The site on this target, a RAP domain-containing protein from Emiliania huxleyi, poses a mixed chemical problem: a binder must cover a leucine-rich helix while accommodating a charged arginine and the polar backbone of a neighboring loop. Every structure and binding outcome described here is computed, not measured.

Target sequence: MQDTQVTISEFQRSVAVALAAVQHGFEEEHLEPRTGYSIDLALPSSRVAVEVDGPSHFLLPDGRGVRKPNGSTLLKRRLLAAAGWRVISVPFYEWDGFATAKERQTYLQGAVAPLLG

Starting 68-residue minibinder: GRRGRIPLSANREFRMKVSRAEFERRARELLEFYRAVAREDGLQMLYSKEDRGDAYVLRITLEPEEEQ

Predicted structure:
């Protein structure tokens, strides 16, 4: 794909650093051939996709402050699931709430460990 | 019958700097997969192919089906 150069955001980098502390063998920007999507952080042996979802991945918050994924985000998750991936979303609004590297690592371990088989 | 307009649709664009033959092969694979998913989910699929001189472009749109 050449419509854009892939640029790893500061957000995605911070998630990758935290994931590396608790998990081995993940790939960044993994090109998934059946869907054509690039997976932000992929664990191919376990078929787990960790997607780093910034503000542009969500609709505006509703009256209760709830942020729902937009259509493009839902499409990506659905297509990756159809290709056999289990998709974990790391939303910016949860990530920004952690104060320490340990909190971030614990969050990722809790999300990923149940899917490792 | 016609149902009300659905506000959500999803678009995907694939820009490829490859030969025409390779573009057609890759596009066929993508379209087959996306169409299968669209059918499973009750979505309609639209697509277009364009030769832009410096690249080939495939666009796929999935949107909710109207009435069954």

Each mutant is built on and compared with the best design so far, called the reference.

## Phe14Pro

The binder's Phe14, in its first strand, rests against target Gly36. Is Phe14Pro an improvement or a regression? A large predicted regression, with no reliable bound arrangement emerging. Proline lacks a backbone NH and may disrupt the strand, besides removing the aromatic ring.

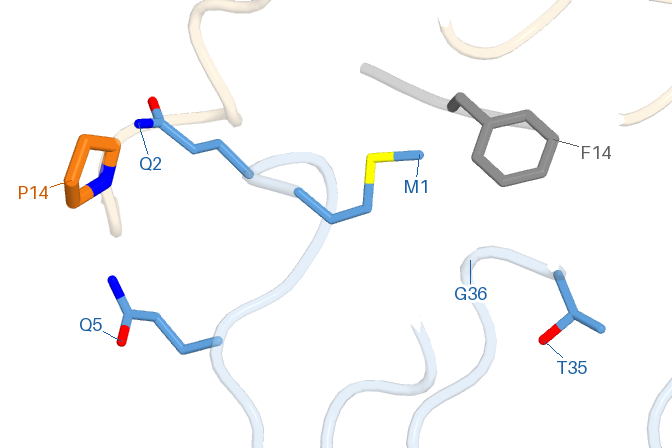
Phe14Pro overlaid on the earlier pose near target Thr35 and Gly36, with the old side chain gray, the new one orange and target residues blue. Only one of the repeated predictions is pictured each time, with dashes for its possible hydrogen bonds; the description keeps to bonds found in a majority of the models.

## Leu30Arg

Leu30, on the binder's first helix, contacts target Thr35. How would binding shift with Leu30Arg? It would probably strengthen, and this mutant becomes the reference. Arginine keeps that contact and hydrogen-bonds to the backbone of target Pro33 and Arg34, suggesting that a long donor suits this loop. The binder also repositions, bringing its Ile6 against target Leu59 and Lys68, and its Leu8 against target Leu74.

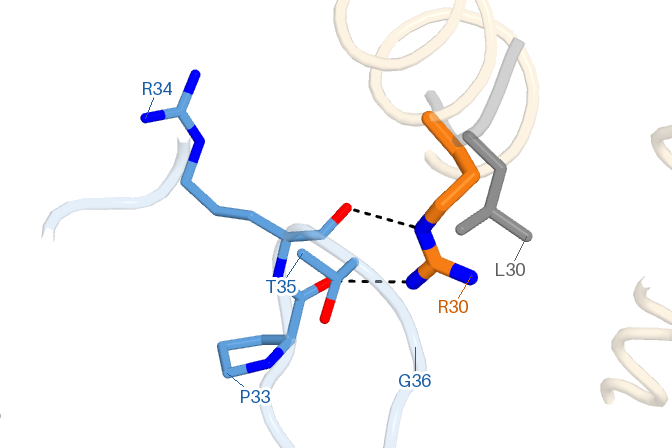
Leu30Arg beside target Pro33, Arg34 and Thr35.

## Ile6Pro/Ser9Thr

In the binder's opening loop, Ile6 contacts target Leu59, Lys68 and Asn70, while Ser9 grazes target Gly71, Ser72 and Leu75. Does Ile6Pro/Ser9Thr compromise binding? No, it is predicted to strengthen it, and both edits carry forward. Pro6 trades Lys68 for Gly71 and Leu74 on the target, while Thr9 stays peripheral. A stiffer loop may help, but neither edit can be credited alone.

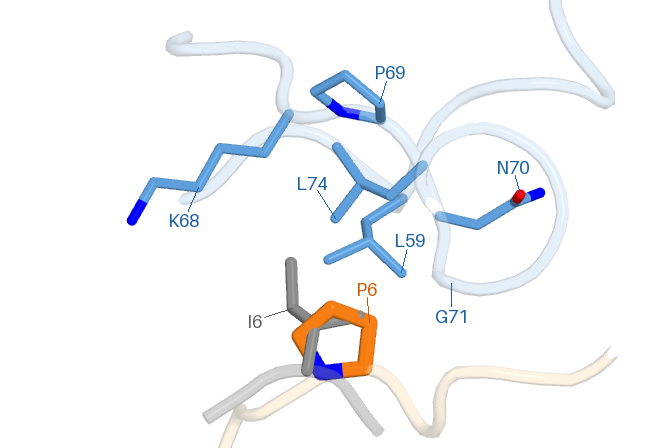
Ile6Pro among target Leu59, Asn70, Gly71 and Leu74.

## Phe14Val/Asp41Gly

The binder's Phe14 now covers target Thr35 and Gly36, and its helical Asp41 forms a salt bridge with target Arg78. Does Phe14Val/Asp41Gly compromise binding relative to the reference? Yes, severely, according to the prediction. Val14 makes no lasting target contact and Gly41 hardly reaches the arginine. Either loss could be responsible.

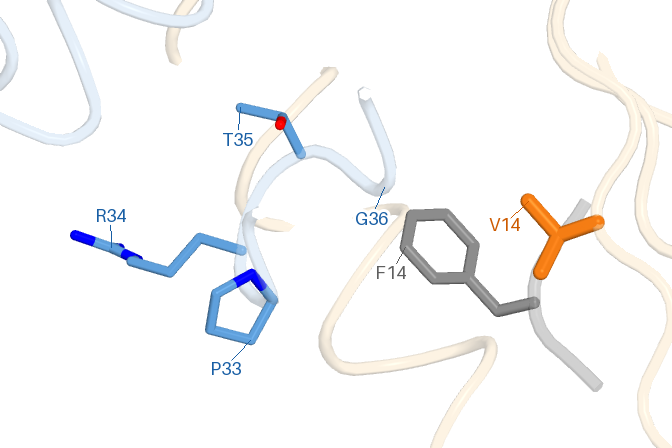
Phe14Val near target Thr35 and Gly36.

## Pro6Ala

The binder's Pro6 lies against target Leu59, Asn70, Gly71 and Leu74. Would you expect Pro6Ala to help engagement? No, it should hinder it greatly. Alanine only brushes Leu74, although binder Leu8 picks up target Arg78. The methyl group probably covers too little surface and leaves the loop more flexible.

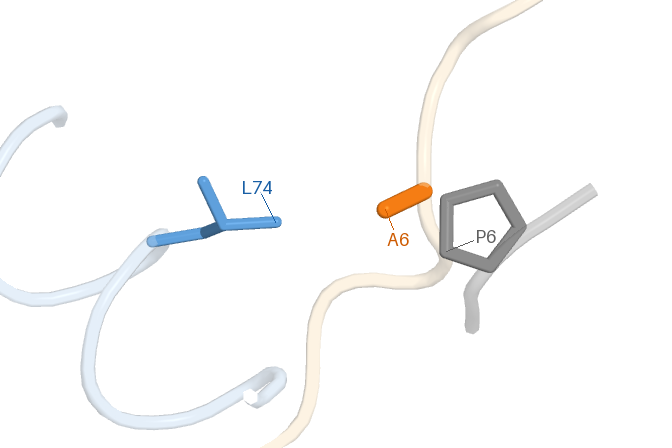
Pro6Ala near target Leu74, with the old binder overlaid on the new pose.

## Thr9Val

The binder's Thr9 skims target Gly71, Ser72 and Leu75. Is Thr9Val a step forward or back? A step back, as modelled, even though valine settles against Ser72. The two side chains are similar in shape, so the hydroxyl may be useful at this edge of the interface.

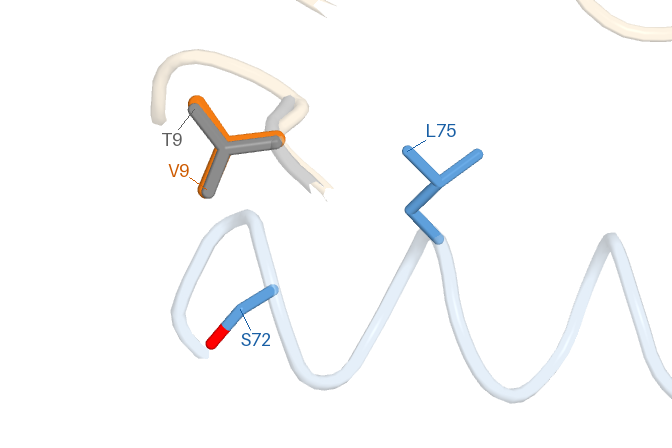
Thr9Val beside target Ser72 and Leu75.

## Tyr34Ile

Tyr34, on the binder's first helix, touches target Thr35 and Leu79 and hydrogen-bonds to the Thr35 backbone. What would Tyr34Ile do to binding? It would likely weaken it. Isoleucine keeps only Leu79, and the binder moves. Its Asn11 gains a backbone hydrogen bond to target Ser72, but its Arg12 loses one to target Gly36, and its Pro6 leaves target Leu59 and Asn70. Tyrosine's reach and hydroxyl probably help set the orientation.

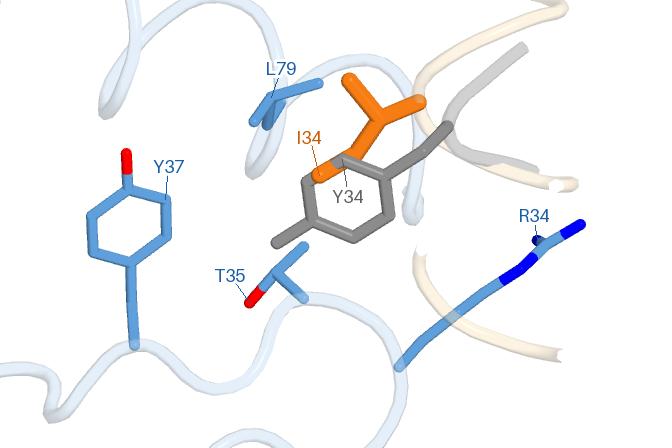
Tyr34Ile near target Thr35 and Leu79.

## Thr9Leu

Thr9 of the binder makes only glancing contact with target Gly71, Ser72 and Leu75. Is binding impaired by Thr9Leu? Yes, in the prediction. Leucine barely meets Ser72 and Leu75. Binder Glu40 gains a salt bridge with target Arg78, but binder Pro6 and Leu8 lose target Gly71 and Leu74, respectively. As with valine, a nonpolar side chain seems a poorer fit here.

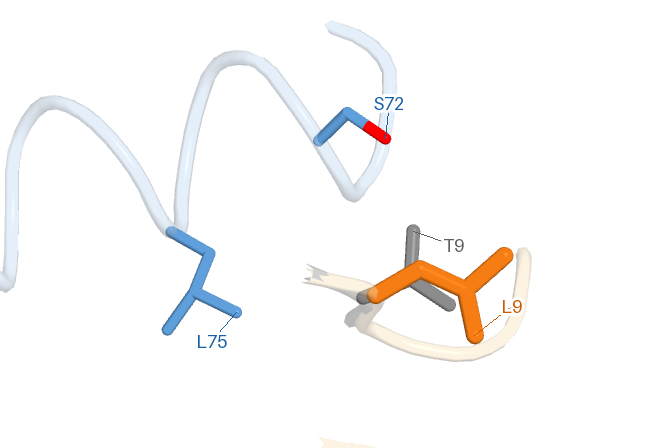
Thr9Leu beside target Ser72 and Leu75.

## Val37Phe

The binder's helical Val37 sits against target Leu79. Does Val37Phe cost anything relative to the reference? Yes, predicted binding falls sharply. The ring reaches target Leu75, Arg78 and Leu79, but binder Leu8, Asp41 and Leu43 each lose a packing contact with that helix. The added bulk probably crowds out its neighbors.

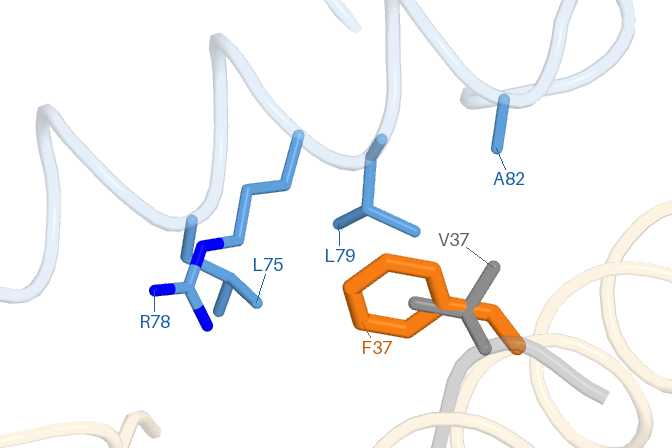
Val37Phe against target Leu75, Arg78 and Leu79.

## Asp41Gly

The binder's Asp41 leans on target Arg78 and pairs with its charge. Should Asp41Gly alone help the binder engage? No, it is expected to be a major hindrance. Glycine scarcely touches the arginine, and binder Pro6 loses target Gly71. Removing the arginine's polar partner is a likely cause, and glycine may also loosen the helix. This edit could account for the earlier double mutant's decline, leaving the effect of Phe14Val unresolved.

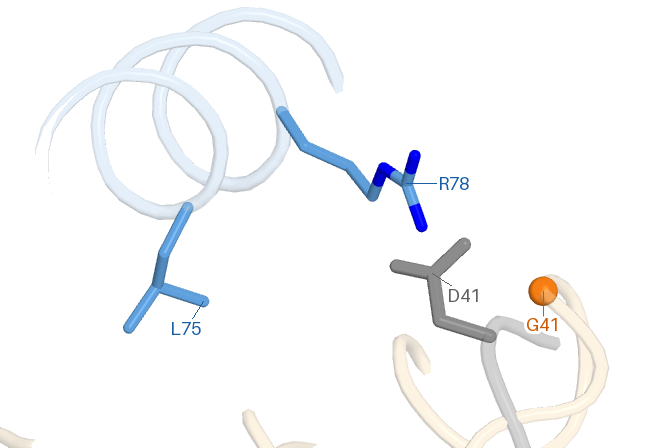
Asp41Gly near target Leu75 and Arg78.

## Asp41Asn

The reference still has its salt bridge from Asp41 to target Arg78. Is Asp41Asn an improvement or a regression? A predicted improvement, and it becomes the reference. Asparagine hydrogen-bonds to Arg78, so a polar partner seems sufficient without a charge. A neutral amide may also be cheaper to strip of water on binding.

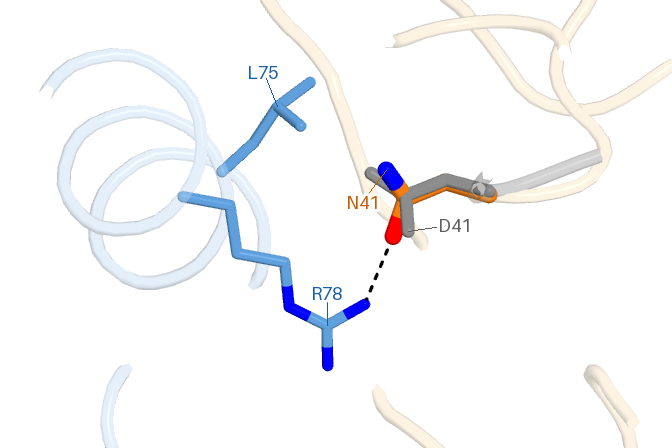
Asp41Asn near target Leu75 and Arg78.

## Phe33Trp

Phe33, on the binder's first helix, nestles among target Arg34, Thr35, Leu79, Ala82 and Ala83. How would binding respond to Phe33Trp? It would probably weaken a great deal. Tryptophan touches the same residues, with modest contact changes at binder Leu8 and Val37. The contacts do not explain the drop, though the larger ring may fit awkwardly.

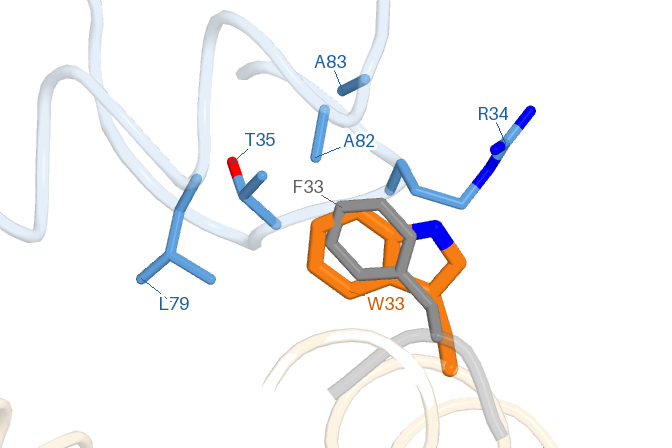
Phe33Trp among target Arg34, Thr35, Leu79, Ala82 and Ala83.

## Arg5Asp/Arg12Trp

The binder's loop residue Arg5 has no persistent target contact, while Arg12, in its first strand, lies against target Tyr37. Does Arg5Asp/Arg12Trp harm binding? Yes, the model has it weaker. Asp5 remains unengaged, and Trp12 hydrogen-bonds to target Tyr37 while touching Tyr37, Leu75 and Leu79. Binder Ala10 moves from target Leu75 to Ser72. That displacement or the loss of positive charge could matter, but the edits cannot be separated.

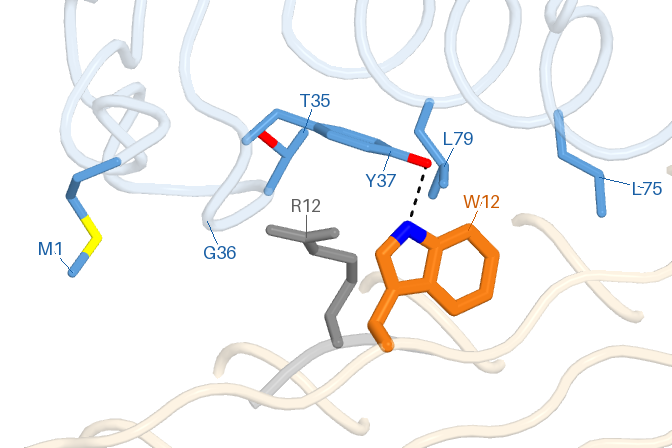
Arg12Trp near target Tyr37, Leu75 and Leu79.

## Phe33Glu

The binder's Phe33 spans the target's Arg34 and Thr35 on one side and Leu79, Ala82 and Ala83 on the other. Does Phe33Glu leave binding as strong as in the reference? No, the predicted loss is large, and no dependable pose is found. Burying a carboxylate in this mostly nonpolar pocket is probably costly, even with an arginine nearby.

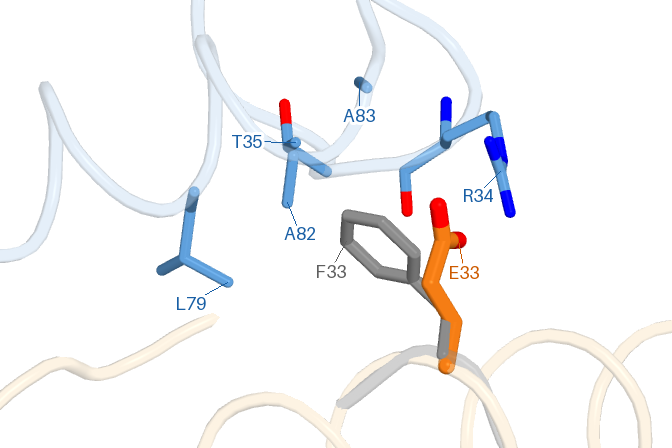
Phe33Glu overlaid on the earlier pose near target Arg34, Leu79 and Ala82.

## Ala10Val

Ala10, in the binder's first strand, touches target Leu75. Would you expect Ala10Val to improve engagement? No, it should be much poorer. Valine keeps Leu75, but binder Leu8 gives up that residue for target Arg78, and binder Phe14 loses target Thr35. There seems to be little room for more than a methyl group.

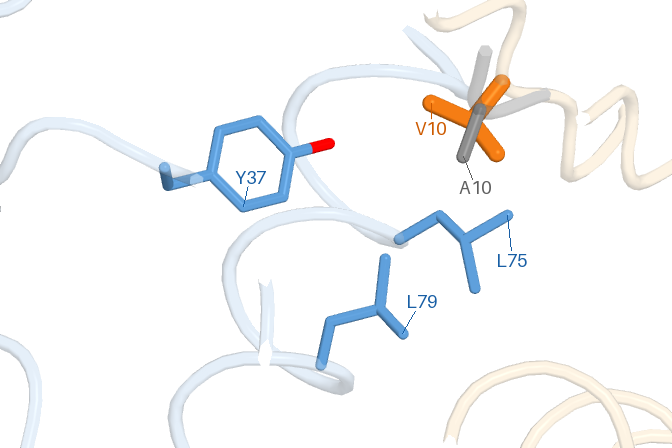
Ala10Val near target Tyr37, Leu75 and Leu79.

## Phe33Pro

The ring of binder Phe33 fills the space between target Thr35 and Leu79, reaching Arg34, Ala82 and Ala83 too. Is Phe33Pro a gain or a loss? A heavy predicted loss. Proline only grazes target Arg34, Thr35 and Leu79, and new contacts from binder Arg30 and Val37 do not compensate. It probably underfills the pocket and distorts the binder's helix.

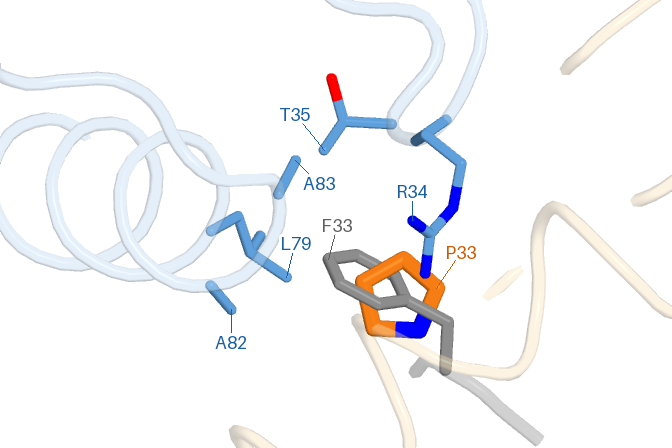
Phe33Pro near target Arg34, Thr35 and Leu79.

## Leu8His

The binder's loop residue Leu8 rests on target Gly71, Leu74 and Leu75. Which way would Leu8His move binding? It would likely be far weaker. Histidine keeps Gly71 and Leu75 but loses Leu74, while binder Thr9 gains a backbone hydrogen bond to target Ser72. A flat, polar ring probably matches these leucines less well than an aliphatic chain.

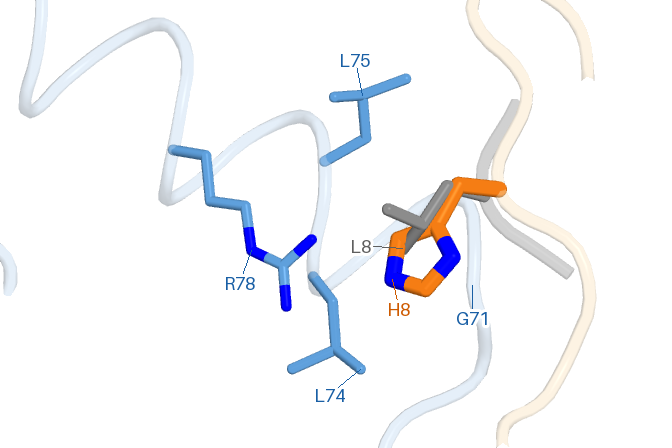
Leu8His near target Gly71, Leu74 and Leu75.

## What the target wants

The best design overall carries Ile6Pro/Ser9Thr/Leu30Arg/Asp41Asn. It is predicted to bind far better than the starting design, with a confidently modelled interface.

Final sequence: GRRGRPPLTANREFRMKVSRAEFERRARERLEFYRAVARENGLQMLYSKEDRGDAYVLRITLEPEEEQ

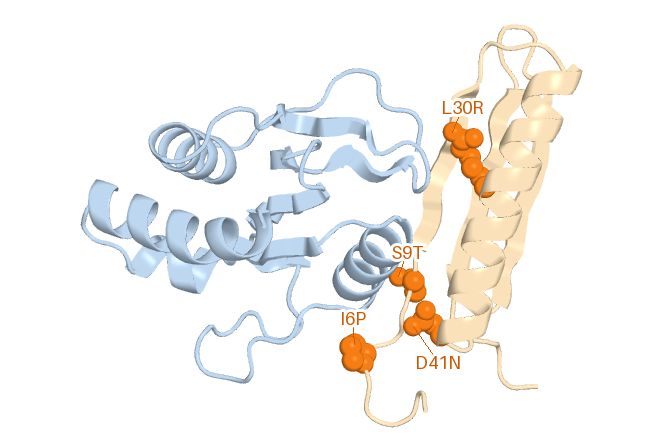
The final complex, with the target pale blue, the binder pale orange and side chains that differ from the start as orange spheres.

The predictions favor closely fitted nonpolar side chains along the target's helix. On the binder, that means Phe33 in the pocket by target Leu79, Ala82 and Ala83, a compact Val37 on target Leu79, and Leu8 and a small Ala10 around target Leu75. Binder Pro6 sits by target Asn70, and Phe14 covers target Thr35 and Gly36. Binder Arg12 meets target Tyr37, and Leu43 and Leu62 meet target Leu75, though none was varied alone.

Around this core, they favor polar partners: binder Arg30 for the backbone of target Pro33, binder Tyr34 for that of target Thr35, and neutral Asn41 for target Arg78. Threonine is preferred to valine or leucine at binder position 9.

They disfavor extra bulk at binder positions 10, 33 and 37, glutamate at 33, histidine at 8, proline at 14 or 33, and shrinking 6 or 41 to a minimal residue. A larger side chain that touches more of this target can still lower predicted binding, often as its neighbors lose their own contacts.